Researcher: The target is a putative sheath terminator protein, with this sequence: MLKIKPAAGKAIRDPLTMKLLASEGEEKPRNSFWIRRLAAGDVVEVGSTENTADDTDAAPKKRSKSK

The starting antibody Fv, numbered sequentially along each of its heavy (HC) and light (LC) chains, is: VH: EVQLVESGGGLVQPGGSLRLSCAASGFTFSISRMNWVRQAPGKGLEWVGEIEILAIDSTTHYAESVKGRFTISRDDSKNSLYLQMNSLKTEDTAVYYCARSDNGLFDPNGNLYNDMPWGQGTTVTVSS VL: DIVMTQTPLSLSVTPGQPASISCKSSQSLLAGKGINLLNWVLQKPGQSPQRLIYFASKRDSGVPDRFSGSGSGTDFTLKISRVEAEDVGVYYCMQDIKGLTFGQGTKLEIK

Modeller: All structures and binding changes here are computed predictions, unconfirmed by measurement.

Researcher: Is binding to the target preserved, improved, or reduced following HC N114Y?

Modeller: Reduced, in the prediction, relative to the starting design, our reference. HC N114 in CDR-H3 has no consistent contact with the target, yet with tyrosine there the complex cannot be placed reliably. The contacts do not explain why.

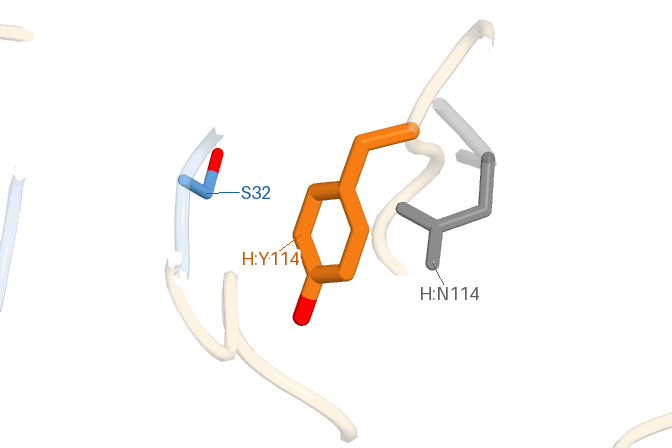
HC N114Y overlaid on the reference pose near target S32, with the old side chain gray, the new one orange and target residues blue. Here and below, any dashes link polar atoms that lie close in one sampled model; some don't hold up in repeat predictions, and the text doesn't count them.

Researcher: With HC I31M/G104T, is binding tightened or loosened?

Modeller: Seemingly neither, as modelled, so the reference stays. In CDR-H1, methionine rests against target P15 and L16, which isoleucine only grazes. In CDR-H3, threonine exchanges glycine's backbone hydrogen bond to target N31 for packing against P15 and F33. The pose shifts, HC N103 loses its backbone bond to target F33, and HC L105 leaves target P15. The gains and losses may cancel.

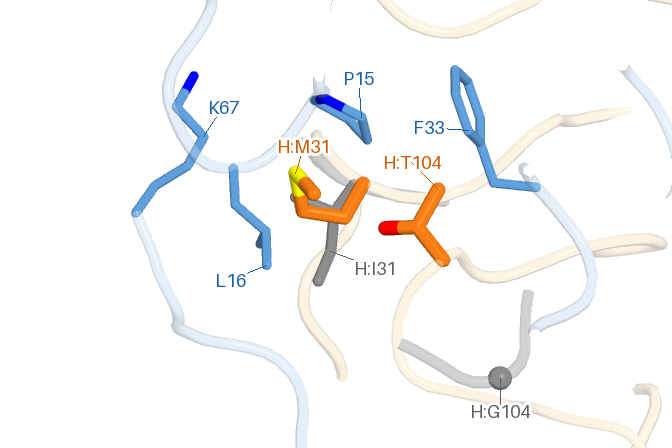
HC I31M/G104T with target P15, L16 and F33, the reference overlaid on the new pose.

Researcher: Characterise the effect of HC I56Y on binding.

Modeller: Unfavourable: predicted binding suffers. HC I56 in CDR-H2 lies against target F33 and R37, while the tyrosine variant finds no dependable pose. A space that suits a branched aliphatic side chain may be too tight for a ring with a polar tip.

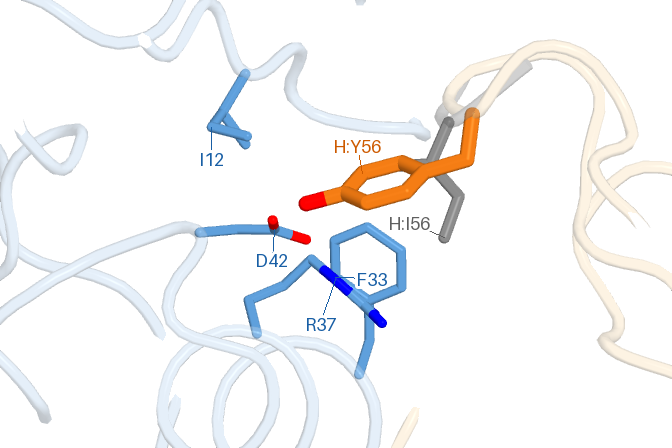
HC I56Y overlaid on the reference pose, with target I12, F33, R37 and D42.

Researcher: Is binding preserved, improved, or reduced following HC A55E/LC L37F?

Modeller: Predicted binding is reduced. HC A55 in CDR-H2 sits against target P15 and M18, and LC L37 in CDR-L1 against target I35. With both replaced, the binding arrangement is uncertain. A charged glutamate beside nonpolar residues could be costly, but this variant does not separate the two replacements.

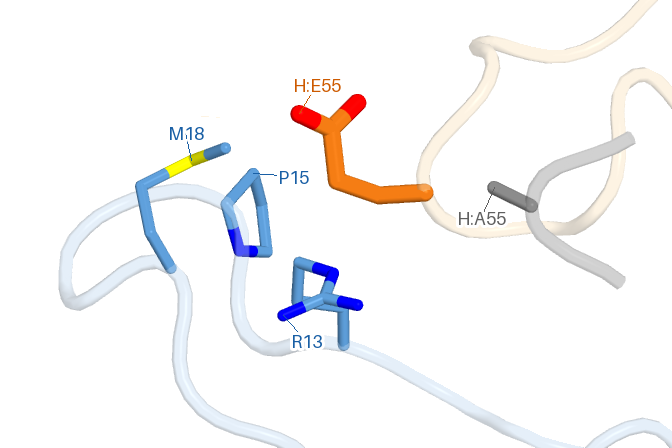
HC A55E with target R13, P15 and M18.

Researcher: Does HC E52M tighten or loosen binding?

Modeller: It loosens it, by the look of the prediction. HC E52 in CDR-H2 forms a salt bridge with target R37. Methionine has similar reach but no charge, and no convincing complex emerges, which suggests that the charge pairing matters.

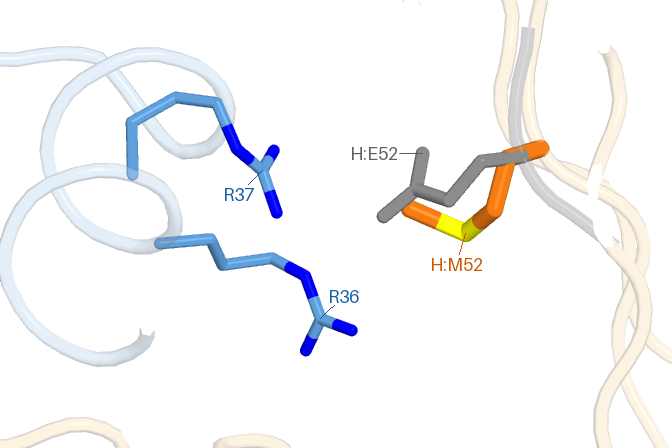
HC E52M with target R36 and R37.

Researcher: What is the effect of HC I31V?

Modeller: Neutral: computed binding is about the same. Valine, one carbon smaller, brushes target P15 and L16 as lightly as isoleucine does. Backbone hydrogen bonds appear from HC N103 to target S32 and from LC I97 to target R36, but they bring no clear advantage, and isoleucine stays.

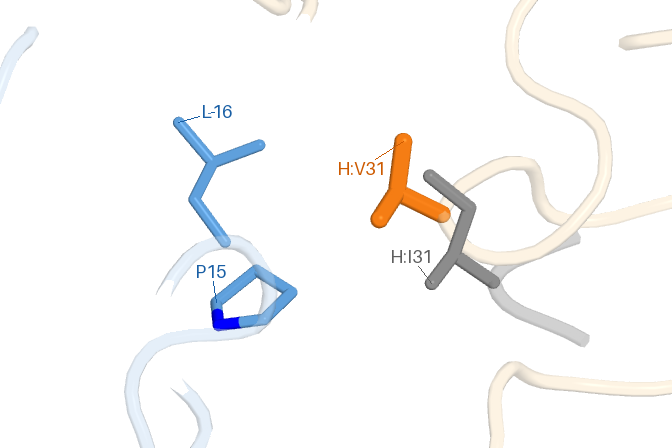
HC I31V with target P15 and L16.

Researcher: Following HC R33D/LC I97L, is binding preserved, improved, or reduced?

Modeller: Reduced, according to the prediction. HC R33 in CDR-H1 lies against target R36, putting like charges close together, and LC I97 in CDR-L3 contacts target A39. Aspartate might seem a natural partner for that arginine, but the variant has no reliable pose to show such a pairing. Either replacement could be responsible.

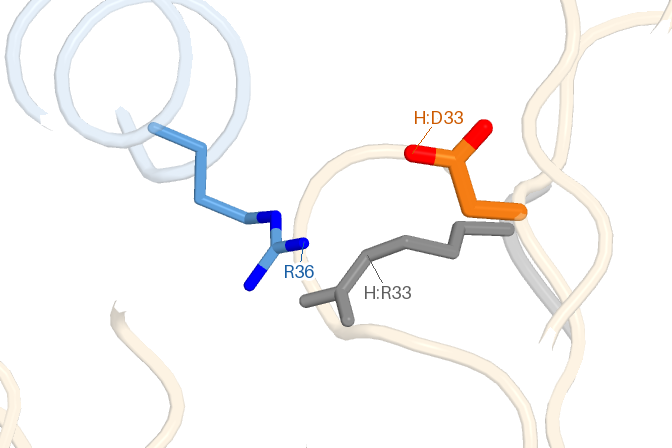
HC R33D overlaid on the reference pose beside target R36.

Researcher: With HC L105P, is binding tightened or loosened?

Modeller: Seemingly neither, in the model. The CDR-H3 leucine nestles against target P15, L16 and F33, whereas proline makes no lasting contact. As the pose shifts, hydrogen bonds from HC D102 to target S32 and HC N103 to target F33 disappear. Neighbouring HC F106 now meets target L16 and N31, perhaps compensating. Proline is not carried forward.

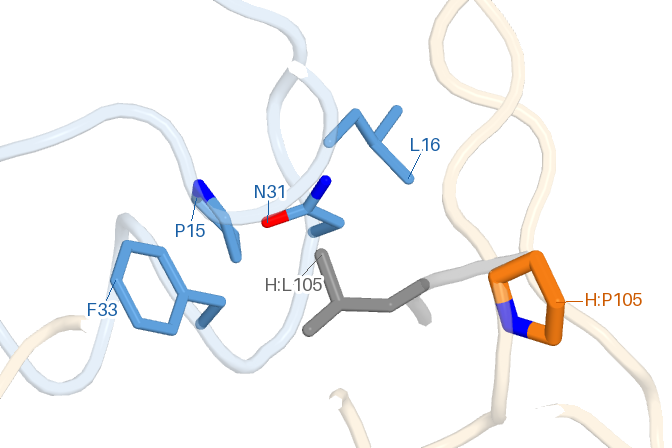
HC L105P with target P15, L16, N31 and F33.

Researcher: Characterise the effect of LC G99T.

Modeller: Neutral: predicted binding is essentially unaltered. This CDR-L3 glycine has no regular partner on the target, and threonine only skims target R36, probably too lightly to matter. The starting design remains the reference.

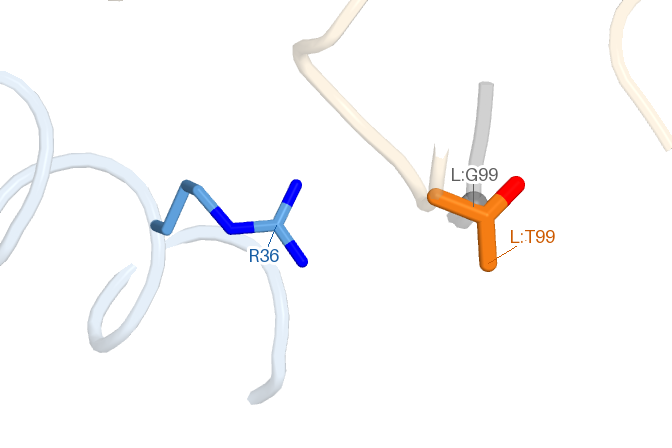
LC G99T with target R36.

Researcher: Does HC R33W preserve, improve, or reduce binding?

Modeller: It reduces predicted binding. Tryptophan removes the positive charge next to target R36, but the antibody no longer settles into a well-defined pose. Its broad, rigid ring may fit poorly enough to outweigh any relief from repulsion.

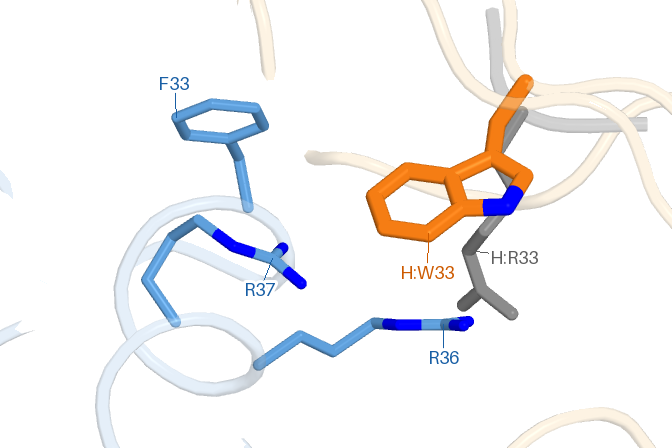
HC R33W with target F33, R36 and R37.

Researcher: With HC I53P/LC L37F, is binding tightened or loosened?

Modeller: Tightened, by the look of the prediction, and this variant becomes the reference. In CDR-H2, proline keeps isoleucine's contact with target F33 but gives up P15. The LC phenylalanine spreads across target S32, I35 and R36, where leucine reaches only I35. Elsewhere, HC I31 settles against target P15 and LC G32 gains a backbone hydrogen bond to target R30, while HC A55 leaves target M18 and HC D102 loses its bond to target S32.

The ring's wider coverage plausibly helps, but neither replacement is tested alone. LC L37F also belongs to the poorer variant with HC A55E, so the accompanying replacement matters.

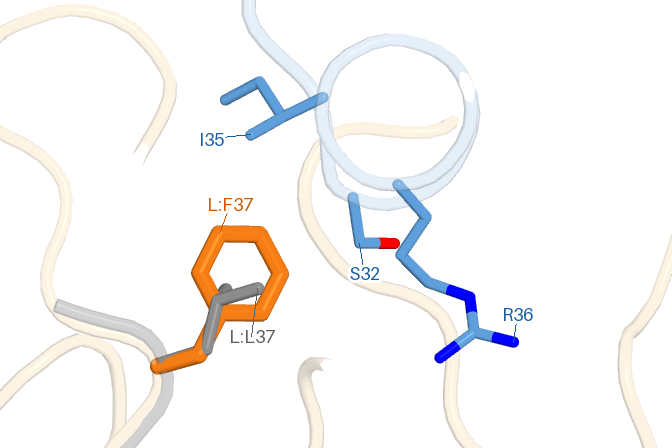
LC L37F with target S32, I35 and R36, the earlier binder overlaid on the new pose.

Researcher: How would you characterise HC L105H?

Modeller: Strongly unfavourable: predicted binding suffers greatly. In this reference, leucine only grazes target P15 and N31, and histidine retains just the faint N31 contact. LC K33 gains a salt bridge with target E45, while LC G32 loses its bond to target R30. A polar ring may be unwelcome here, but these modest changes do not explain so large a drop, especially as proline is tolerated in the starting design.

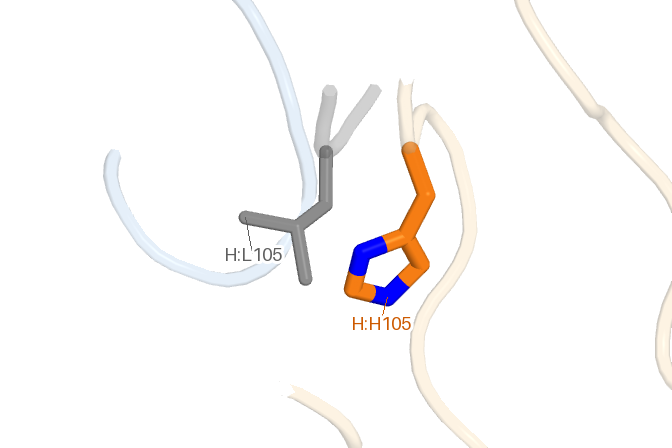
HC L105H, the reference overlaid on the new pose, with no target residue near enough to draw.

Researcher: Is binding preserved, improved, or reduced following HC A55I/D102Y?

Modeller: Sharply reduced, as computed. HC A55 now sits against target R13 and P15, and HC D102 in CDR-H3 just brushes target S32. Both replacements add bulk, and the resulting complex cannot be modelled with confidence. Crowding is plausible at either position.

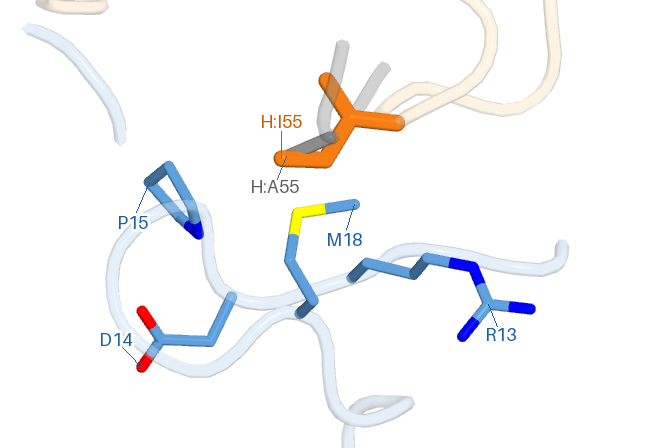
HC A55I with target R13, D14, P15 and M18.

Researcher: With HC D102G, is binding tightened or loosened?

Modeller: Tightened, the prediction suggests, so glycine joins HC I53P/LC L37F in the reference. The pose shifts, and aspartate's glancing contact with target S32 gives way to a backbone hydrogen bond with target R36. Removing the side chain may give the loop the room or flexibility to bring its main chain into reach.

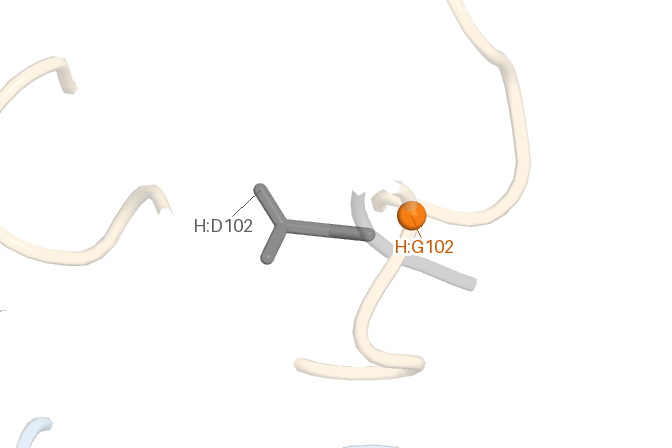
HC D102G, the earlier binder overlaid on the new pose, with no target residue near enough to draw.

Researcher: Characterise the effect of HC P108D/LC D96E.

Modeller: Unfavourable: modelled binding suffers. LC D96 in CDR-L3 holds target R36 through a backbone hydrogen bond and a salt bridge. Glutamate keeps only the hydrogen bond, despite its identical charge. HC G102 also loses its bond to target R36, and LC F37 leaves target S32. New packing appears between HC L105 and target L16, LC K33 and target E45, and LC F55 and target S32.

The longer acid may be badly positioned for the arginine. However, although neither residue at HC 108 steadily contacts the target, losing proline could alter CDR-H3, so the cause remains open.

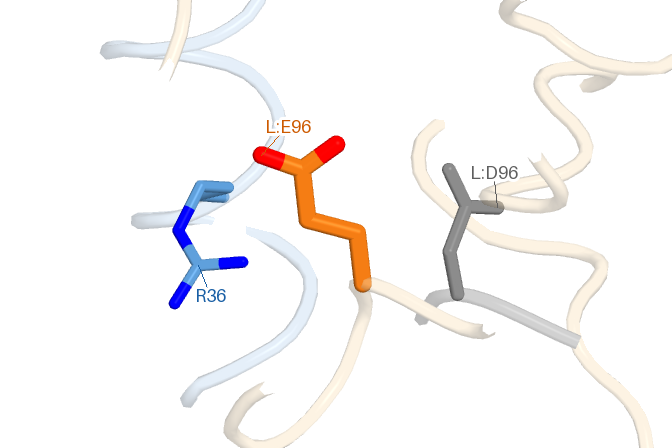
LC D96E with target R36.

Researcher: Is binding preserved, improved, or reduced following HC N103M?

Modeller: Reduced, in the prediction. Like asparagine, methionine at this CDR-H3 position pairs its backbone with those of target S32 and F33 and leans on F33. The differences lie around target R36, which loses its bond with HC G102 and its salt bridge with LC D96. It instead forms salt bridges with HC E50 and E52 and a backbone hydrogen bond with LC I97. Its original partners may suit it better, so new salt bridges need not mean progress.

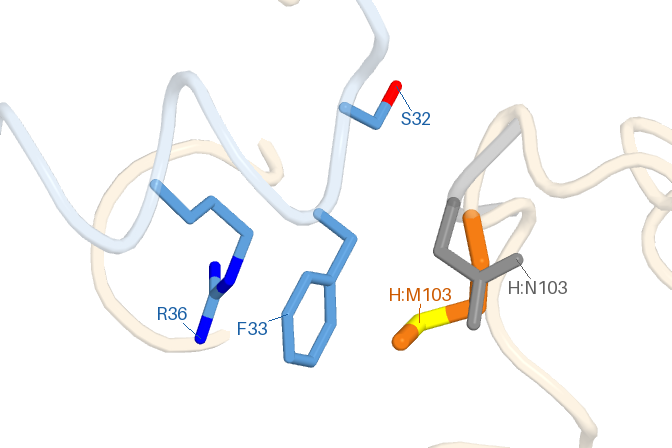
HC N103M with target S32, F33 and R36.

Researcher: Does LC K33S/D96W tighten or loosen binding?

Modeller: It loosens predicted binding considerably. LC K33 in CDR-L1 makes a salt bridge with target E45, a hydrogen bond to T49 and a backbone bond to R30, while LC D96 pairs with target R36. Short, neutral serine and bulky tryptophan can supply neither salt bridge, and no trustworthy pose remains. Lost charge pairing is a likely cause, though each replacement's share is unknown.

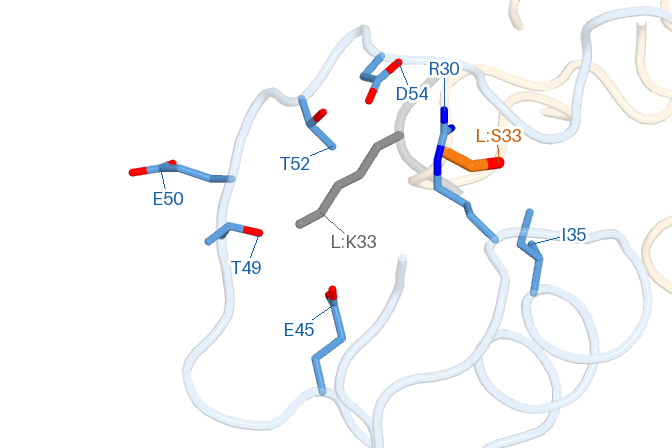
LC K33S overlaid on the reference pose, with target residues including R30, E45 and T49.

Researcher: Characterise the effect of HC R33T.

Modeller: Favourable: predicted binding improves, and threonine is kept in the reference. Arginine holds a positive charge against target R36, whereas threonine makes no persistent target contact. LC K98 also gains contact with target A39. Relief from repulsion probably helps, provided the new side chain is compact, given that tryptophan fares worse in the starting design. Aspartate appears only alongside another replacement, so it cannot settle the point.

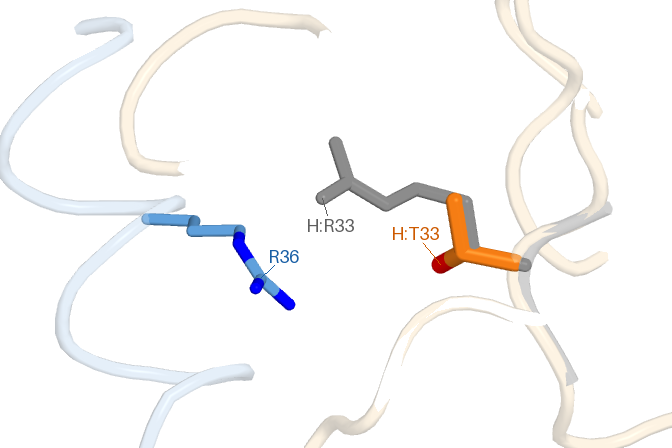
HC R33T with target R36.

Researcher: Which design is best overall?

Modeller: The one carrying HC R33T/I53P/D102G and LC L37F, which is predicted to bind far better than the start and has a confidently modelled interface. Its sequence is: VH: EVQLVESGGGLVQPGGSLRLSCAASGFTFSISTMNWVRQAPGKGLEWVGEIEPLAIDSTTHYAESVKGRFTISRDDSKNSLYLQMNSLKTEDTAVYYCARSGNGLFDPNGNLYNDMPWGQGTTVTVSS VL: DIVMTQTPLSLSVTPGQPASISCKSSQSLLAGKGINFLNWVLQKPGQSPQRLIYFASKRDSGVPDRFSGSGSGTDFTLKISRVEAEDVGVYYCMQDIKGLTFGQGTKLEIK

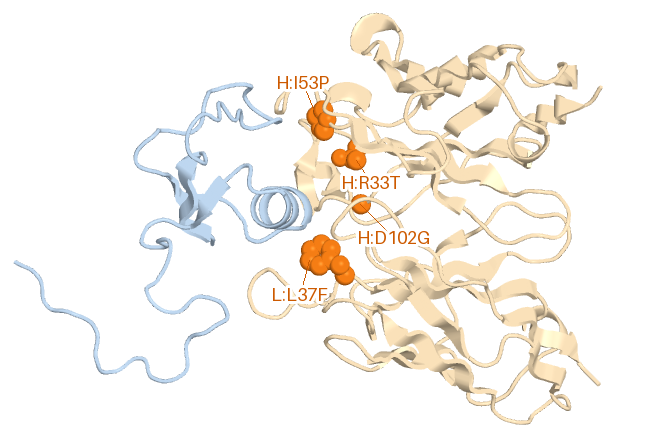
The whole final complex, with the target pale blue, the binder pale orange and the side chains that differ from the start as orange spheres.

Researcher: What does this target want from a binder?

Modeller: The predictions favour well-placed opposite charges: LC D96 for target R36 and HC E52 for target R37, both helical arginines, and LC K33 for target E45 on a strand. Around target R36, they also favour a small neutral threonine at HC 33 and a glycine at HC 102 that bonds through its backbone. HC N103 adds backbone pairing with target S32 and F33, and is preferred to methionine.

Largely nonpolar side chains supply the packing. HC I31, L54, A55, I56 and L105 cover the target loop from I12 to M18. HC P53 and LC F37, favoured as a pair, meet the target's helix at F33 and at S32, I35 and R36 respectively.

The predictions argue against arginine or tryptophan at HC 33, methionine in place of the acid at HC 52, tyrosine at HC 56 and histidine at HC 105. Paired replacements suggest, less firmly, keeping HC 55 small and leaving LC K33 and D96 as they are.